Engineer: Which surface of the target does the binder cover?

Analyst: The target is a DUF1877 family protein from Bordetella, and the nanobody covers a patch where a short strand meets neighbouring loops and the ends of helices. The strand offers an acidic side chain between two aromatic ones, and beside it lies a greasy hollow with another acid at its rim. The structures and the verdicts on binding are all computed; none is a measurement.

Engineer: These are the two sequences, with residues counted straight along each chain rather than by an antibody numbering scheme.
Target: MSLPNALFLARRDDAIDYVGGEGDAVRNLFEFGGITDLDLGNLYAIVTAQEFDFDQHELSPLQADADGELFELPEDLVAALADMDEADVQRIALEWSRTEELNCDEQDLIPLVQALASLARAAGGEDRVYFMQ
Starting nanobody: QVQLQESGGGLVQAGGSLRLSCAASGSTSSINYMGWYRQAPGKEREFVAGISRGGSTRYADSVKGRFTISRDNDTVYLQMNSLKPEDTAVYYCAAAGFPFVTNERFFRYWGQGTQVTVSS

Analyst: Most of the modelled contact comes from the binder's third loop, CDR3. Its F98 sits among the target's F30, F32, P111, L112 and A115, while V101, T102 and N103 gather around the target's D108. S30, in CDR1, reaches the target's E31.

Engineer: The first mutation is F106→L, in CDR3. What does F106 do?

Analyst: Its backbone pairs with that of the target's G33, and its ring rests against I35, C104, D108 and L109. With leucine, predicted binding is sharply reduced, so the starting design remains the incumbent. The model finds no trustworthy placement for L106. A likely reason is that leucine lacks the flat aromatic ring that covers this mixed pocket.

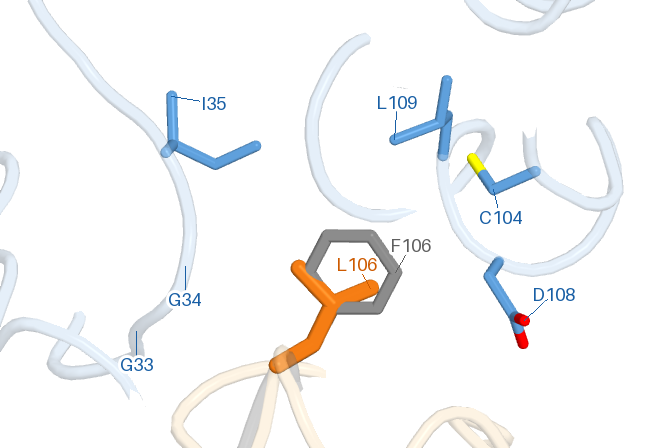
Close-up of F106→L, with the old side chain in gray, the new one in orange and the target's G33, G34, I35, C104, D108 and L109 in blue. The close-ups each come from a single predicted structure, whose polar contacts are dashed; the text goes by what most predictions agree on, which may be fewer bonds.

Engineer: Next come two CDR3 mutations together, A96→Y + R108→A. What do the old residues touch?

Analyst: A96 only grazes the target's E31, whereas R108 lies along P4, E31 and F32. The pair is expected to enhance affinity and becomes the incumbent, so Y96 and A108 are carried forward. Y96 now touches the target's F32, and its side chain hydrogen-bonds to the backbone of D108. A108 keeps E31 and F32 but gives up P4, which the binder's Y109 picks up. The new aromatic contact may help, but the pair alone can't show which mutation matters.

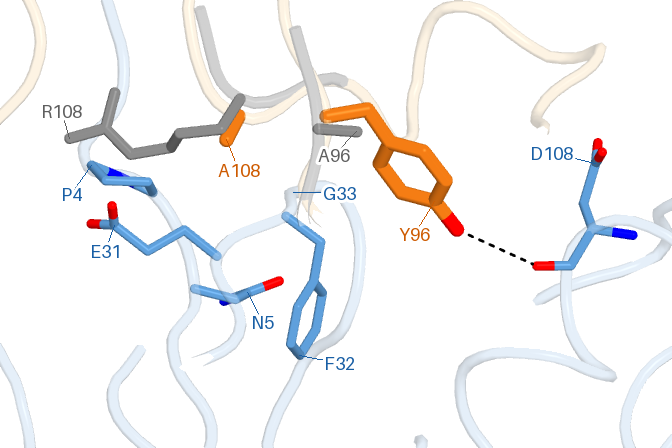
Close-up of A96→Y + R108→A beside the target's P4, N5, E31, F32, G33 and D108.

Engineer: On that incumbent, the design T102→K + R105→T changes two polar CDR3 residues. What is at stake?

Analyst: T102 hydrogen-bonds to the target's D108 through both backbone and side chain. R105 pairs backbone to backbone with G34, and its side chain bonds to the backbone of G34 and L102. The double mutant is predicted to bind much worse, and the incumbent stands. Neither new residue is placed reliably. Threonine is too short to replace arginine's long, charged reach, which may contribute, but the two effects can't be separated here.

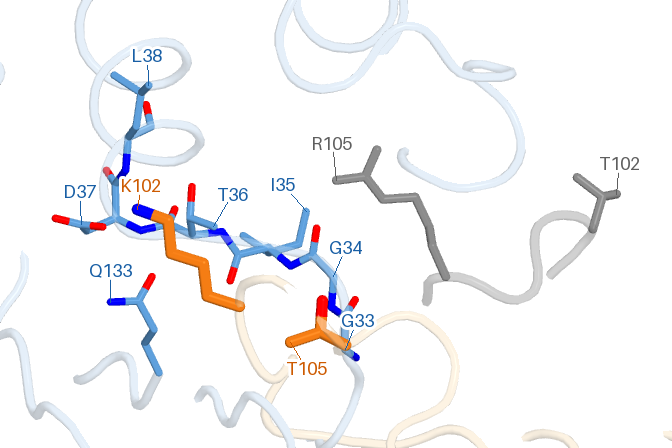
T102→K + R105→T laid onto the earlier design's pose, near the target's G33, G34, I35, T36, D37, L38 and Q133.

Engineer: What about Y109→L, near the end of CDR3?

Analyst: Y109 rests on the target's P4 and E31 and also hydrogen-bonds to E31. Leucine is expected to make a far weaker binder, so Y109 stays. The prediction offers no dependable position for L109. Leucine has no polar group with which to answer the acid, and that is the probable cost.

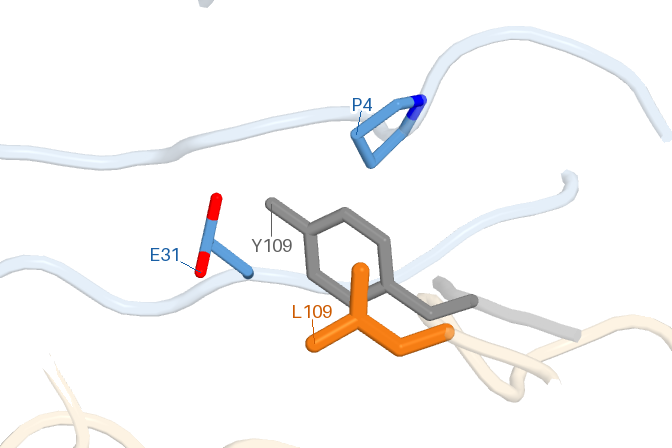
Close-up of Y109→L beside the target's P4 and E31.

Engineer: A108→R puts the starting residue back at 108, this time with Y96 present. What does A108 touch now?

Analyst: It sits against the target's E31 and F32. The modelled interface deteriorates badly with arginine, and A108 is retained. R108 has no convincing pose. Its positive charge might be expected to suit E31, so size is the likelier problem: a long side chain may no longer fit beside Y96. This also suggests that alanine matters at 108 when tyrosine is at 96.

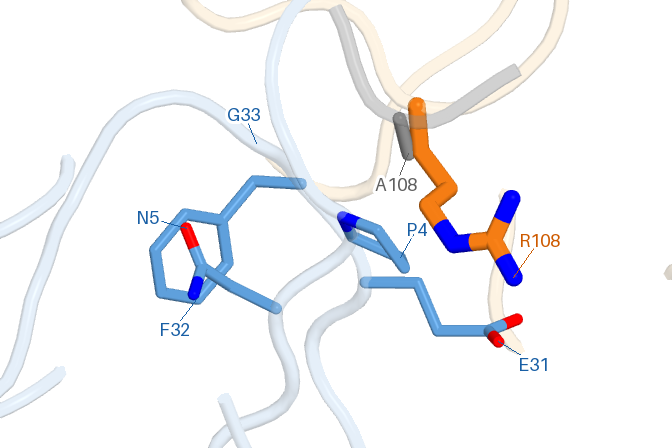
Close-up of A108→R beside the target's P4, N5, E31, F32 and G33.

Engineer: Then both positions move at once, Y96→A + A108→N. What might be given up?

Analyst: Y96 brings its contact with the target's F32 and its hydrogen bond to the backbone of D108; A108 brings E31 and F32. Predicted binding is greatly reduced, and the incumbent keeps both residues. A96 falls back to a glancing touch on E31, N108 meets only F32, and the binder's Y109 loses P4. Losing the aromatic side chain at 96 is a plausible cause, though the asparagine could share the blame.

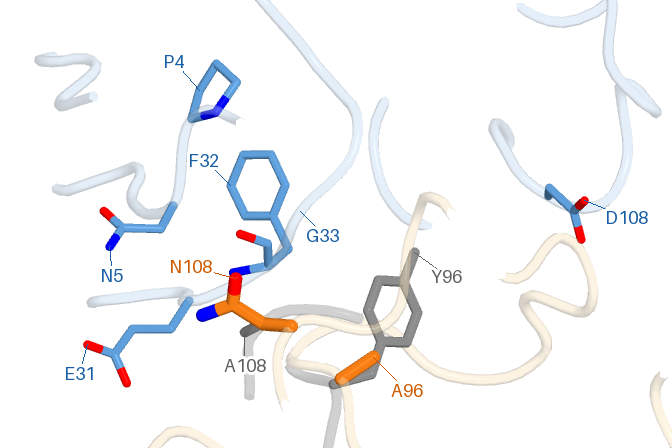
Close-up of Y96→A + A108→N beside the target's P4, N5, E31, F32, G33 and D108.

Engineer: Moving to CDR1, the mutation is S30→G. What does the serine contribute?

Analyst: S30 touches the target's L29 and E31 and hydrogen-bonds to E31. Glycine is expected to be a stronger binder, so G30 joins Y96 and A108 in the incumbent. G30 pairs backbone to backbone with E31, while the binder's R105 loses its backbone pairing with G34. The contact list alone doesn't explain the gain. One possibility is that having no side chain lets this loop sit closer to the strand.

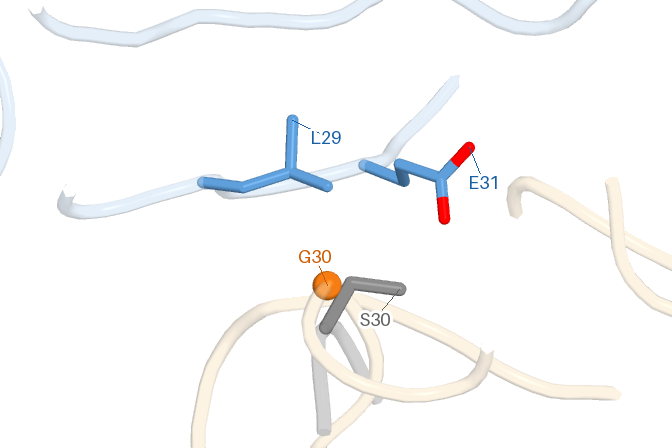
Close-up of S30→G beside the target's L29 and E31.

Engineer: If the backbone makes the contact there, can a greasy side chain be added with G30→M?

Analyst: G30 has just that backbone pairing with the target's E31. With methionine, the design is predicted to bind much worse, and G30 remains. M30 has no settled position in the model. Its bulk probably gets in the way where glycine has none.

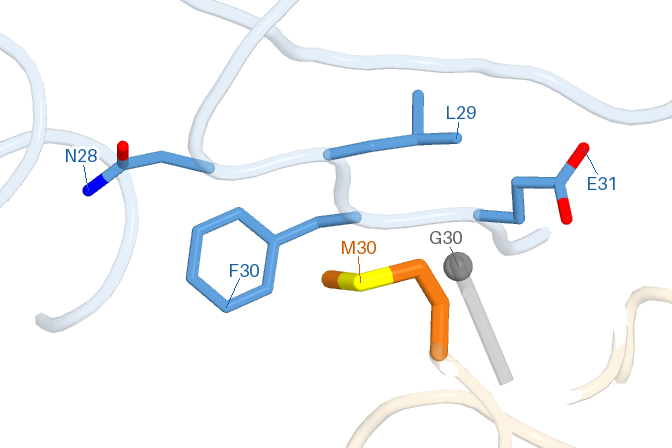
Close-up of G30→M beside the target's N28, L29, F30 and E31.

Engineer: Back at 109, Y109→D swaps the ring for a small acid. What is the tyrosine touching?

Analyst: As before, the target's P4 and E31, with a hydrogen bond to E31. Aspartate is expected to reduce affinity by a wide margin, so the tyrosine is kept. D109 ends up near E31, and two negative charges should repel each other. The leucine result fits alongside this: the position seems to need a polar group, but not an acidic one.

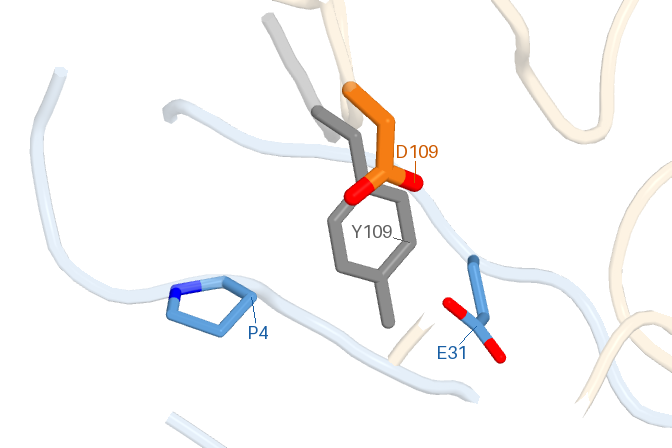
Close-up of Y109→D beside the target's P4 and E31.

Engineer: F98 sits in the greasy hollow. What does a larger ring do there, with F98→W?

Analyst: F98 touches the target's F30, F32, P111, L112 and A115. Tryptophan is predicted to bind far worse, and the incumbent is unchanged. W98 keeps every one of those contacts except A115, and the binder's Y96 loses its touch on F32. The hollow may be too tight for the larger ring, which would disturb its neighbour.

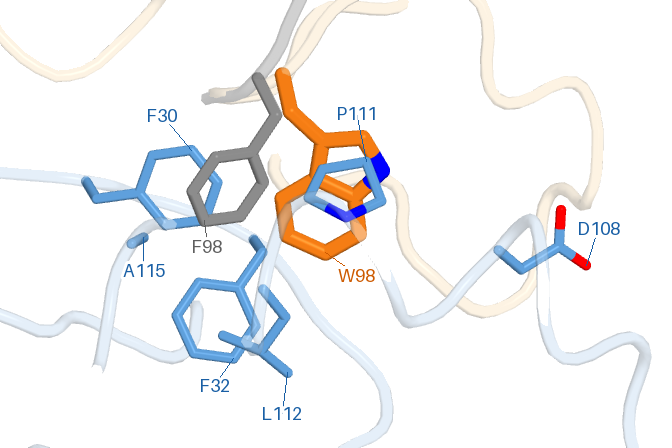
Close-up of F98→W beside the target's F30, F32, D108, P111, L112 and A115.

Engineer: The next design joins two loops, G30→Y + F106→L. What do those residues hold?

Analyst: G30 pairs with the backbone of the target's E31. F106 pairs with that of G33 and covers I35, C104, D108 and L109. The modelled interface deteriorates severely, so both residues stay as they are. Neither replacement has a believable pose. F106→L alone was already unfavourable in the starting design, so this result can't say how much the tyrosine at 30 adds.

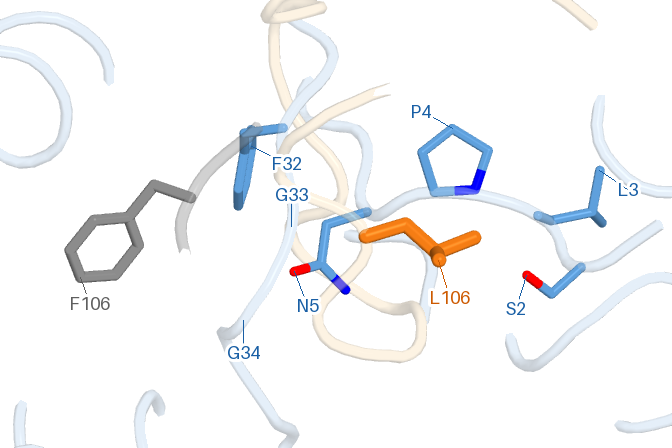
F106→L from the double mutant, laid onto the earlier design's pose near the target's S2, L3, P4, N5, F32, G33 and G34.

Engineer: R105→Y now tests the arginine by itself. What does it still hold?

Analyst: Its side chain hydrogen-bonds to the backbone of the target's G34 and L102. Tyrosine is expected to be a much weaker binder, and R105 stays. Y105 can't be placed with confidence. Tyrosine is uncharged and has fewer hydrogen-bonding groups than arginine, so it may be unable to serve both partners.

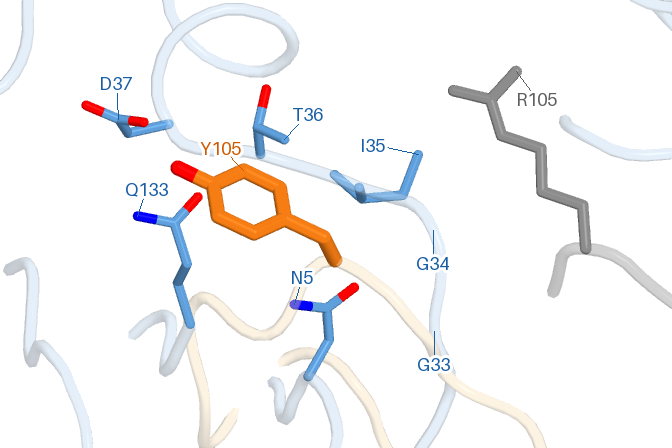
R105→Y laid onto the earlier design's pose, near the target's N5, G33, G34, I35, T36, D37 and Q133.

Engineer: And G97→L, right beside F98?

Analyst: G97 pairs backbone to backbone with the target's E31. With leucine, predicted binding drops steeply, and the glycine is kept. L97 gets no reliable placement. A bulky side chain probably crowds a spot where the binder's backbone lies against the strand.

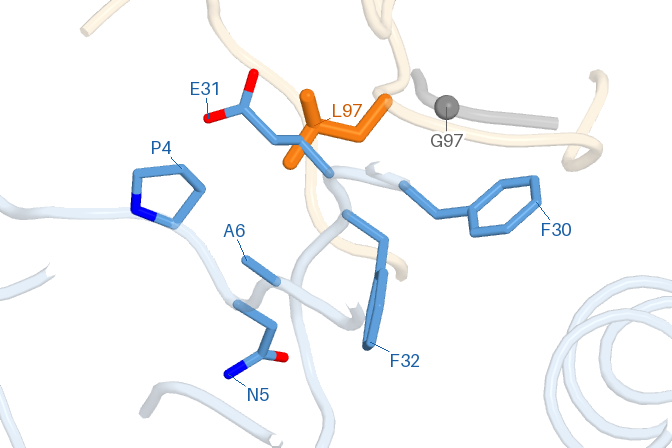
G97→L laid onto the earlier design's pose, near the target's P4, N5, A6, F30, E31 and F32.

Engineer: F106→Y keeps the ring that leucine lacks. Is anything else at risk?

Analyst: The contacts at stake are the backbone pairing with the target's G33 and the ring's cover over I35, C104, D108 and L109. This design too is predicted to bind much worse, so F106 stays. Y106 keeps the pairing with G33 but touches only D108 with its side chain. The added hydroxyl is polar and probably unwelcome in the greasy part of the pocket.

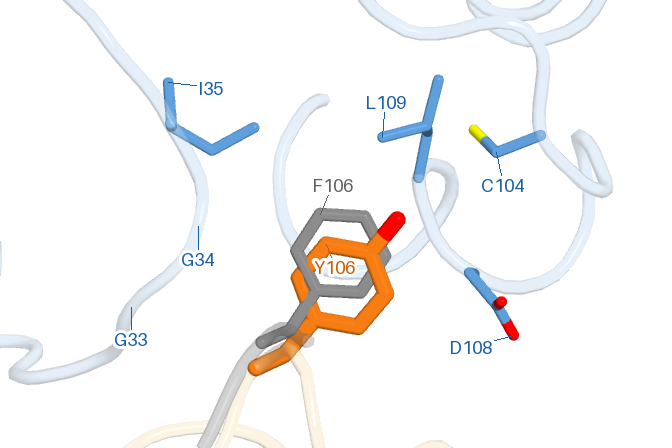
Close-up of F106→Y beside the target's G33, G34, I35, C104, D108 and L109.

Engineer: With the target's E31 so close, G30→K offers it a positive charge. What does the model say?

Analyst: G30 again has only its backbone pairing with E31 to lose. Lysine is expected to reduce affinity heavily, and the glycine remains. K30 has no firm pose. Opposite charge evidently doesn't rescue the position, which points to size, as with methionine.

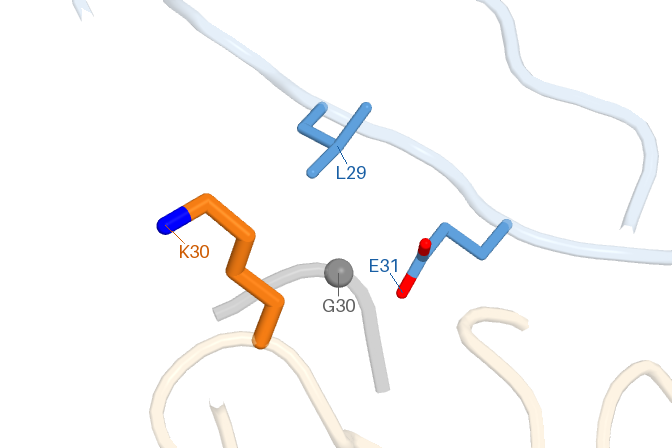
Close-up of G30→K beside the target's L29 and E31.

Engineer: G97→S is a far smaller step than leucine. How does it fare?

Analyst: G97 still has its backbone pairing with the target's E31. Even so, the serine design is predicted to be a far weaker binder, and G97 stays. S97 keeps that pairing, touches F30 and E31, and adds a side-chain bond to the backbone of E31, but the binder's G30 loses its own pairing with E31. The extra contacts don't explain the decline; perhaps even a small side chain shifts the neighbouring loop.

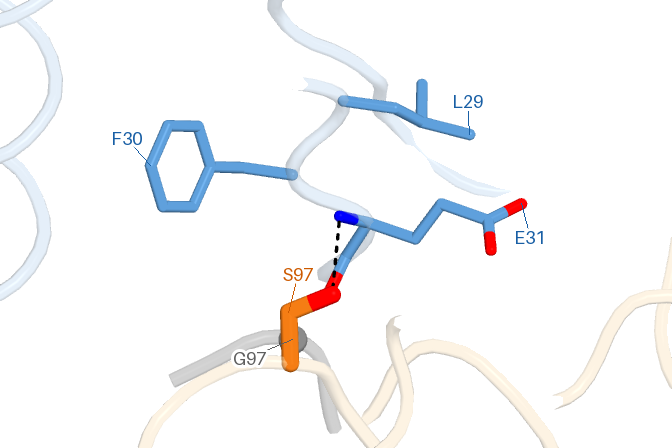
Close-up of G97→S beside the target's L29, F30 and E31.

Engineer: At 98 the ring can also shrink, with F98→L. What does the phenylalanine touch?

Analyst: The target's F30, F32, P111, L112 and A115, as before. Leucine improves the modelled interface, and L98 enters the incumbent. It keeps all of those contacts except F32. A compact greasy side chain may simply fit the hollow better, which also agrees with the poor showing of tryptophan.

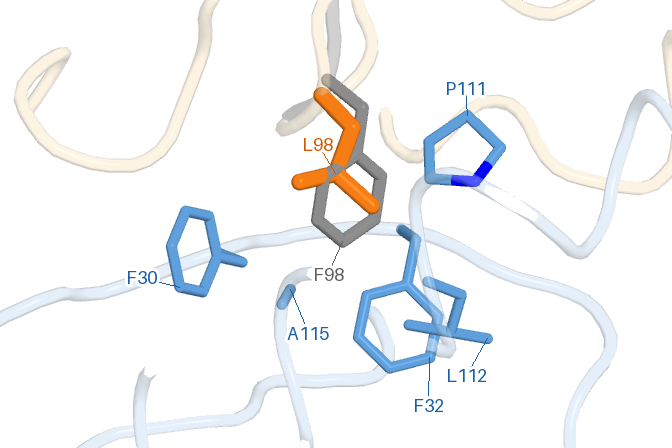
Close-up of F98→L beside the target's F30, F32, P111, L112 and A115.

Engineer: Which design is the overall best, then?

Analyst: This one, which carries S30→G, A96→Y, F98→L and R108→A. It is predicted to bind far better than the starting nanobody, with a confidently modelled interface.
Final design: QVQLQESGGGLVQAGGSLRLSCAASGSTSGINYMGWYRQAPGKEREFVAGISRGGSTRYADSVKGRFTISRDNDTVYLQMNSLKPEDTAVYYCAAYGLPFVTNERFFAYWGQGTQVTVSS

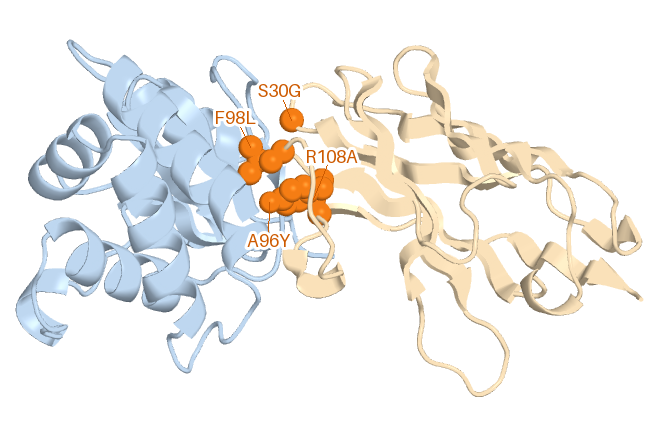
The whole final complex, with the target in pale blue, the binder in pale orange and the side chains that differ from the start as orange spheres.

Engineer: What does this target want from a binder?

Analyst: The predictions favor a close backbone fit along the target's E31, so binder positions 30 and 97 should be glycine; larger side chains fare badly at both, whatever their charge. Position 98 wants a compact greasy side chain for the hollow formed by F30, P111, L112 and A115, and tryptophan is one to avoid. Position 106 wants phenylalanine itself, since both leucine and tyrosine fail.

Engineer: And the polar positions?

Analyst: Position 109 favors tyrosine, which can both touch the target's E31 and hydrogen-bond to it; leucine and aspartate do poorly. Position 105 favors arginine, whose side chain reaches the backbone of G34 and L102. Alanine suits 108 when tyrosine is at 96, and arginine there does not. The value of Y96 is less certain, because it never changes alone. T102 also looks useful beside D108, but its only replacement came together with a change at 105, so that lesson stays tentative.